The target is a lipoyl-binding domain-containing protein.

Target sequence: MKAVIENVYSPCYGKVEKLFITESSYVYEWEKLALIETIDKQKVEIKVGISGYIELLEVEEGQTITNKTRLITVRDDMLITGSD

Starting nanobody, numbered sequentially: QVQLVESGGGLVQAGDSLTLSCAASGRSISTYSMGWFRQHPGKEREFVASIRWGGSRTYYADSVKGRFTISRDDVKNMVYLQMNSLKPEDTAVYYCAAHLATSSGVITASDEYWGQGTQVTVSS

Predicted starting complex, target first:
Amino acid sequence: MKAVIENVYSPCYGKVEKLFITESSYVYEWEKLALIETIDKQKVEIKVGISGYIELLEVEEGQTITNKTRLITVRDDMLITGSD
Amino acid sequence: QVQLVESGGGLVQAGDSLTLSCAASGRSISTYSMGWFRQHPGKEREFVASIRWGGSRTYYADSVKGRFTISRDDVKNMVYLQMNSLKPEDTAVYYCAAHLATSSGVITASDEYWGQGTQVTVSS
Repeated sequence: MKAVIENVYSPCYGKVEKLFITESSYVYEWEKLALIETIDKQKVEIKVGISGYIELLEVEEGQTITNKTRLITVRDDMLITGSD
Repeated sequence: QVQLVESGGGLVQAGDSLTLSCAASGRSISTYSMGWFRQHPGKEREFVASIRWGGSRTYYADSVKGRFTISRDDVKNMVYLQMNSLKPEDTAVYYCAAHLATSSGVITASDEYWGQGTQVTVSS
């Protein structure tokens, strides 16, 4: 059995206006992650697209981010069993 | 462009079982992650269950583990929620949801779709 580590990246450039998650033991798919204010003052709400345990929270409110900024890492405990 | 329509809700007694269905149209759901949410009166929607494309991975909220089972039929473009051992606290409007599986691991409003909901009422 191998854990799958998923990186969750920002979809846009901007500033983290609000974080809805804190480091916690588990996050569900669709759970609110952050509200991003873009350069042109648009508000983009992003949600987590995978479920699992948050291993790292790498951003904070007020931080400027790009589409290369990793927001969190999530450990998705996928069970791979060919016989089951 | 994906339309989701839930059905199968109703009034049942505590301990009963009920199967919800979600019919998808407009596009095949085969590449989508599908889920069920519920909304109790006066509260925000909460996660119930999800099933990844290909059907190999399912996730459940702790409050429903062991009682609810999500499944999908990509040929019929359907998603199901089998609810067993229902409790009054399961009373809610249940919503079917979809989002595109992406490598970024995030969902934005343009990537997600929601049904209109079906009422489930569990009386004691």

Structures and binding changes alike are computational predictions, not measurements.

R57K+G105Y ranks higher than the starting design. In the binder's CDR2, R57 lay against target M78, whereas K57 forms a salt bridge with target D76. In CDR3, Y105 keeps glycine's backbone hydrogen bond to target G49, adds a ring against target E6, G49 and I50, and hydrogen-bonds to E6. Either replacement could explain the gain, and this variant becomes the parent.

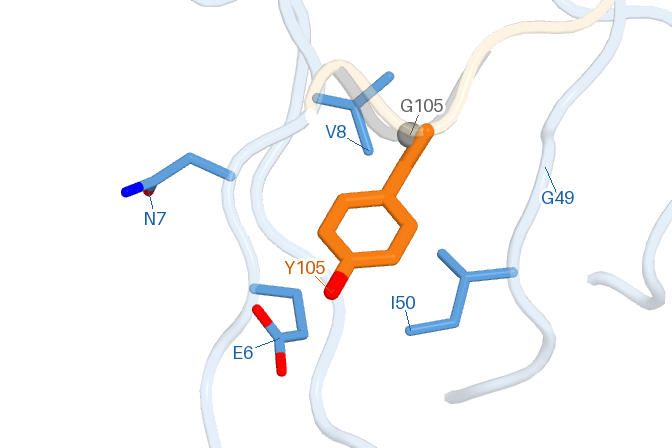
G105Y near target E6, G49 and I50, with the old side chain gray, the new one orange and target residues blue. Dashes in these pictures mark polar contacts in a single prediction; some don't hold up in repeat predictions, and the text doesn't count them.

S56N+E112R is predicted to bind far more weakly, with no reliable placement on the target. Binder S56 had no lasting contact, but E112 in CDR3 formed a salt bridge with target K47. Arginine would turn that attraction into repulsion. The parent stays.

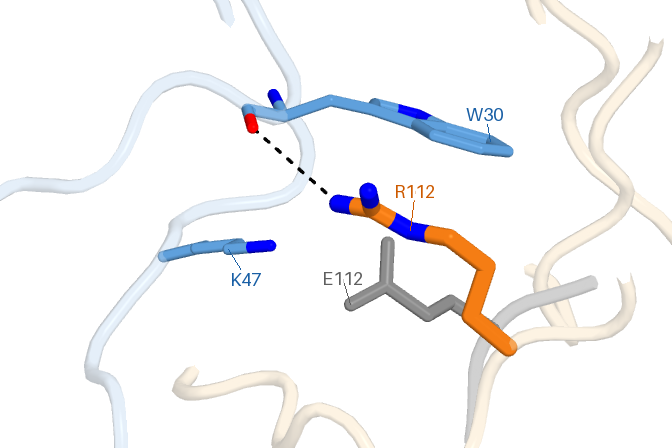
E112R with target W30 and K47.

G35M+S56D+H99N ranks far lower, and its position is uncertain. Binder H99 hydrogen-bonded to target E29 and rested against W30 and G49, a fit the smaller asparagine may not reproduce. Methionine could also crowd target W30, which G35 in CDR1 only grazed.

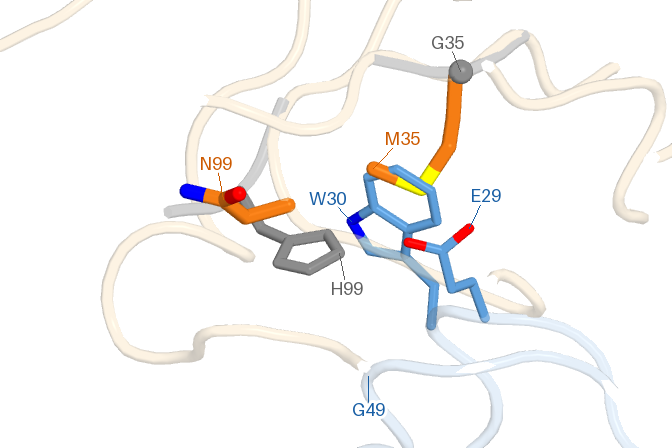
H99N and G35M overlaid on the parent's pose, near target E29, W30 and G49.

With A101L+S104P, predicted binding weakens. In CDR3, L101 reaches target I50, where alanine had no lasting contact, and P104 leans on target Y9 while keeping the backbone hydrogen bond to it. Binder E44 gains a salt bridge with target K32, but Y105 loses its hydrogen bond to target E6. These contacts do not clearly explain the decline, and neither replacement is kept.

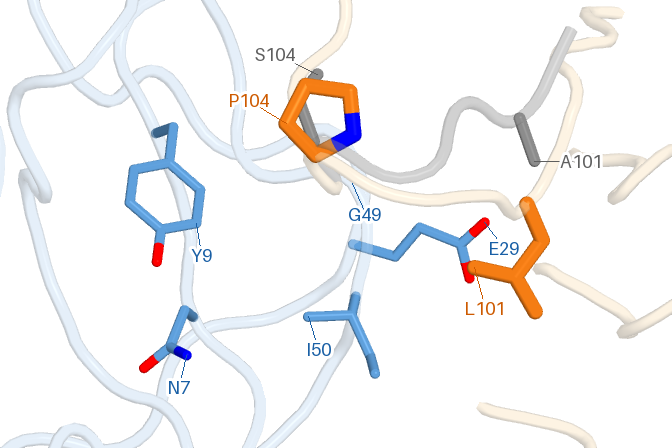
S104P and A101L near target Y9 and I50.

S33I+S103Q+V106Q falls far below the parent and yields no dependable complex. Isoleucine cannot make the hydrogen bond from binder S33, in CDR1, to target E29. Glutamine also puts a polar group where V106 met the nonpolar target P11 and I46. Binder S103 only brushed target N7.

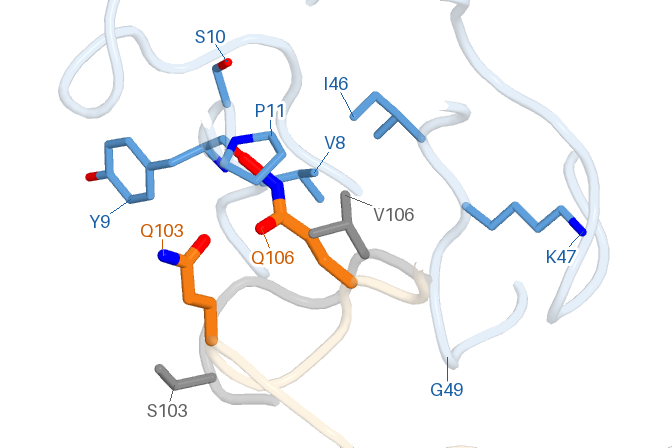
V106Q and S103Q near target Y9, P11 and I46.

S33E+G35W+T58S also ranks far lower, without a settled binding mode. A glutamate at binder position 33 would face the like charge of target E29, and tryptophan at 35 may not fit beside target W30. Binder T58 had no regular partner.

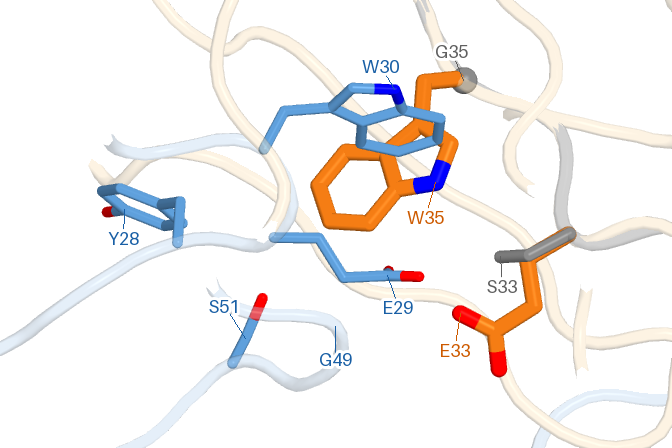
S33E and G35W overlaid on the parent's pose, near target E29 and W30.

For S104I+Y105H+I107E, predicted binding is much weaker and the geometry unresolved. Binder I107 nestled against target W30, K47, V48 and G49, with a backbone hydrogen bond to K47. Burying a charge there is probably costly. The neighboring replacements could also disturb CDR3's bonds to target Y9, E6 and G49.

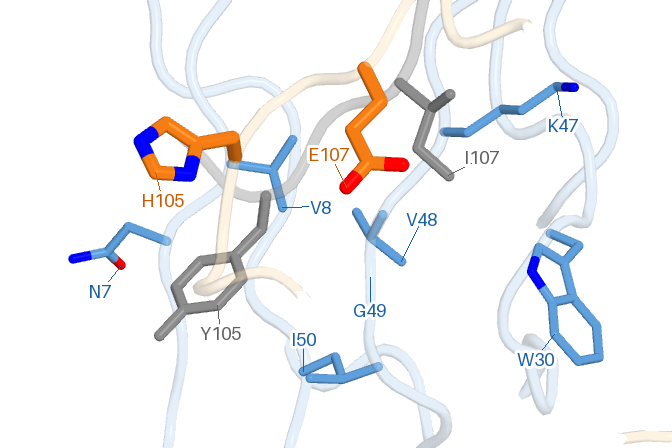
Y105H and I107E near target W30, K47, G49 and I50.

S50V+Y105R+V106K ranks far below the parent and cannot be placed with confidence. Valine removes the hydroxyl through which binder S50, in CDR2, bonded to target E29. CDR3 meanwhile acquires positive charges where Y105 covered target I50 and V106 met P11 and I46, surfaces that probably prefer uncharged partners.

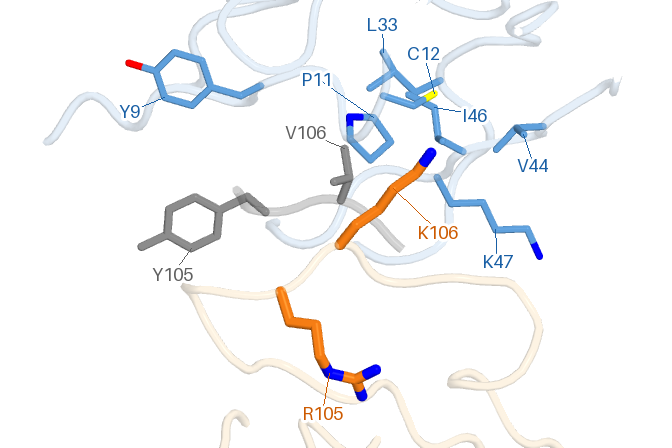
Y105R and V106K overlaid on the parent's pose, near target P11, I46 and K47.

S50Y+A98T brings a large drop in rank and an uncertain pose. Tyrosine may be too bulky for the space where binder S50 met target E29. Threonine also enlarges binder A98, which lay at the edge of target W30.

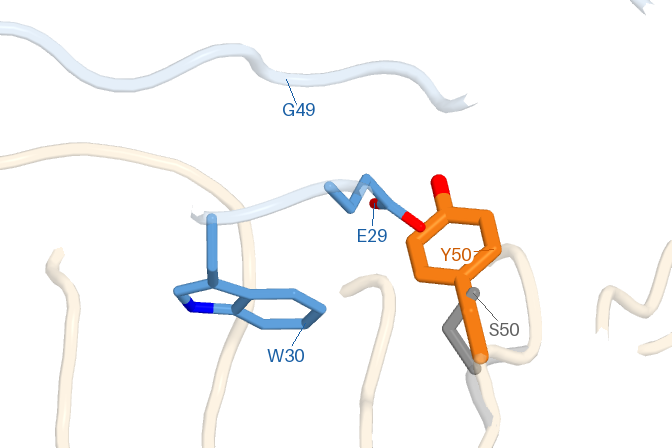
S50Y overlaid on the parent's pose, near target E29, W30 and G49.

S50E+K57F+I107T is predicted to bind much more weakly, with no clear arrangement. On the binder, E50 would bring negative charge toward target E29, F57 cannot form a salt bridge with target D76, and T107 offers target W30 less nonpolar surface. Any of these could be responsible.

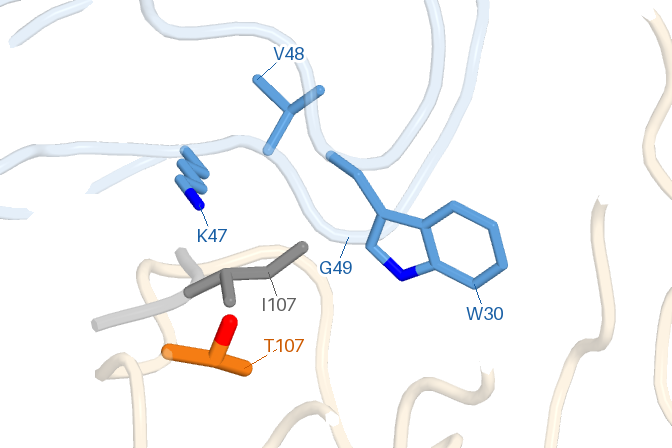
I107T with target W30, K47, V48 and G49.

K57Y+I107Q ranks far lower too, and its docking is unreliable. The binder again gives up the charge facing target D76 and puts a polar side chain into the largely nonpolar site by target W30 and V48.

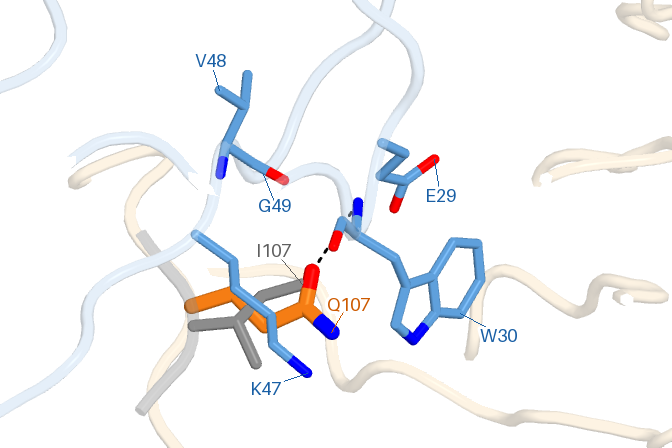
I107Q near target W30, K47, V48 and G49.

W53S+S56I+S104P is predicted to bind more tightly. Binder position 53 has no lasting contact before or after, I56 now grazes target I80 and T81, and P104 again rests on target Y9. Elsewhere, binder R52 gains a salt bridge with target E29 and a hydrogen bond to the G49 backbone, while binder Y60 meets target G82.

The bond from binder Y105 to target E6 disappears, as it did with A101L+S104P, so that loss need not lower the rank. The CDR2 replacements may let their loop settle better, though their effect is not isolated. This variant becomes the parent.

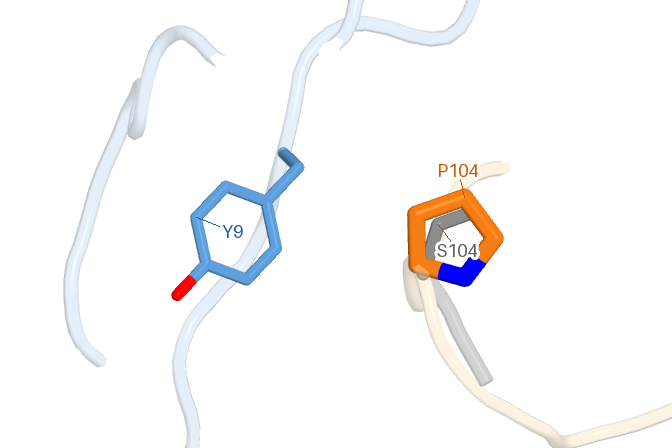
S104P with target Y9.

R52Y+H99V+P104I ranks far below this parent, with no trustworthy pose. Target E29 stands to lose both the salt bridge from binder R52 and the hydrogen bond from binder H99, which could leave its charge poorly satisfied. Isoleucine also displaces the proline lying against target Y9.

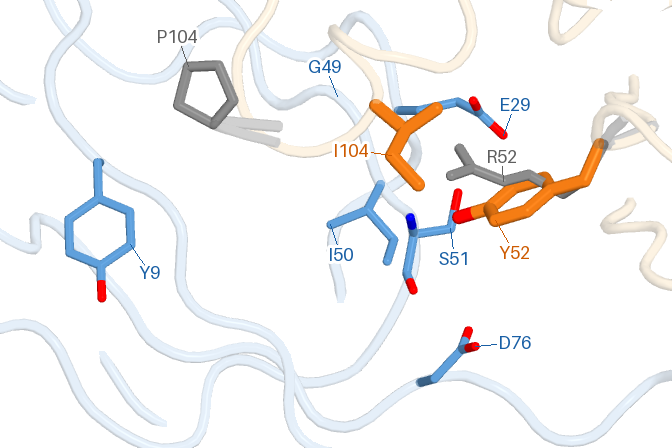
P104I and R52Y overlaid on the parent's pose, near target Y9, E29 and G49.

S50V+A101L+D111N ranks higher and becomes the parent. Binder V50 trades serine's hydrogen bond to target E29 for nonpolar contact with W30, L101 reaches target I50, and position 111 still has no regular partner. Binder R52 gains a hydrogen bond to target S51 and a salt bridge with D76, and binder K57 gains one with D77. Lost are the contacts of binder F47, R52 and Y59 with target Y28, G49 and D76, respectively.

S50V and A101L each appeared in a lower-ranked variant, so their effects may depend on their companions. Binder R52, now paired with target E29, perhaps makes the serine dispensable.

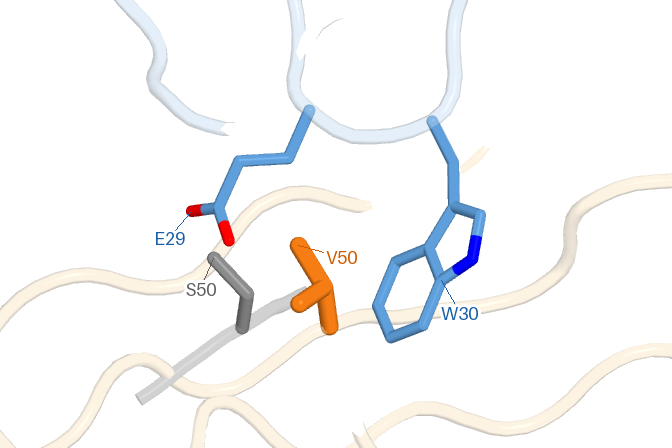
S50V with target E29 and W30.

R52H+I107Y is predicted to bind far more weakly, and its orientation is in doubt. Histidine is shorter than binder R52 and mostly neutral, a poor substitute for bridging target E29 and D76. Tyrosine may overfill the site that binder I107 occupied beside target W30.

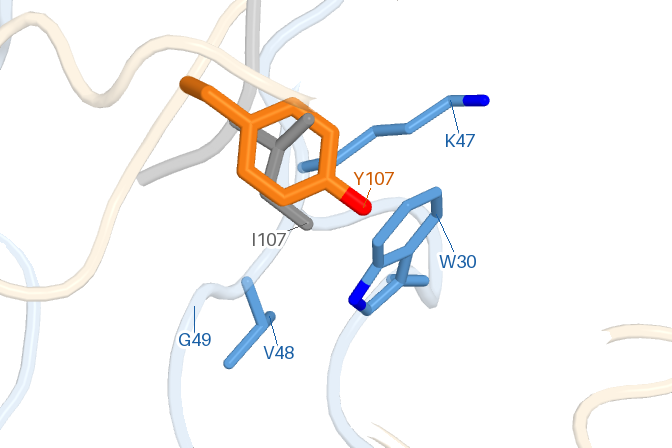
I107Y with target W30, K47, V48 and G49.

G35E+Y59F+L101Y ranks much lower, again without a credible complex. Phenylalanine lacks the hydroxyl that lets binder Y59 hydrogen-bond to target Y26 and S51. The other replacements bring a charge near target W30 and extra bulk near target I50. The parent is retained.

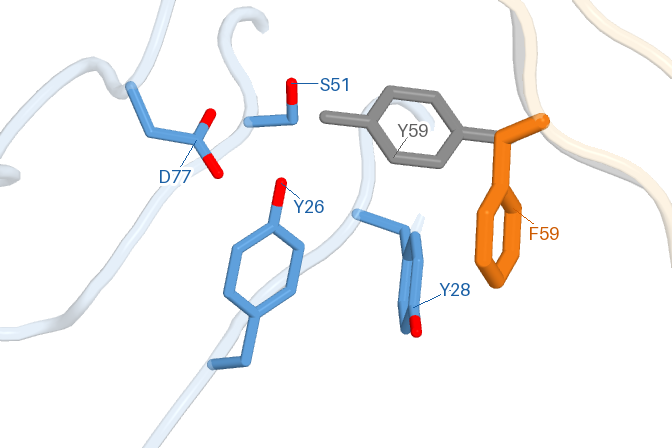
Y59F overlaid on the parent's pose, near target Y26, Y28 and S51.

The best design carries S50V+W53S+S56I+R57K+A101L+S104P+G105Y+D111N. It ranks far above the start, and its interface is predicted with confidence.

Final sequence: QVQLVESGGGLVQAGDSLTLSCAASGRSISTYSMGWFRQHPGKEREFVAVIRSGGIKTYYADSVKGRFTISRDDVKNMVYLQMNSLKPEDTAVYYCAAHLLTSPYVITASNEYWGQGTQVTVSS

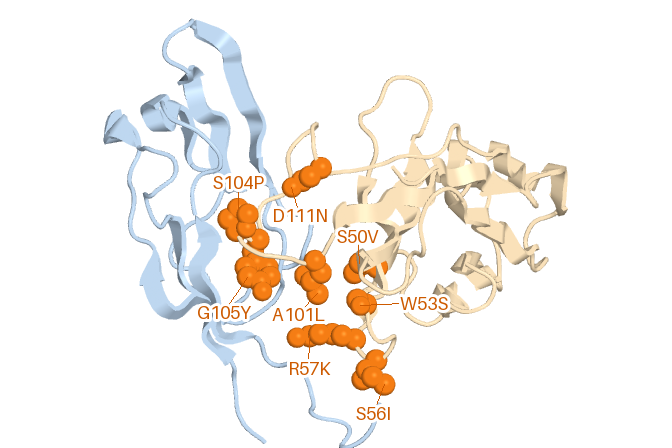
The final complex, with the target pale blue, the binder pale orange and side chains that differ from the start as orange spheres.

The predictions favor a binder that surrounds target W30 with nonpolar side chains, here F37, V50, A97 and especially I107. They also favor a CDR3 whose backbone bonds to target Y9, K47 and G49, with P104 against target Y9, L101 and Y105 against target I50, and V106 and T108 against target P11.

Around this core, the preferred chemistry is complementary. Binder S33, H99 and R52 supply hydrogen bonds or positive charge to target E29, R52 and K57 meet the acidic patch at target D76 and D77, and E112 pairs with target K47. Binder Y59 offers a ring and hydroxyl to target Y26 and S51.

Since every variant combines replacements, the cautions are inferences. The predictions argue against acidic side chains facing target E29, positive charge at binder position 112, anything large at 35, polar or charged residues at 106, and polar, charged or bulkier substitutes for I107.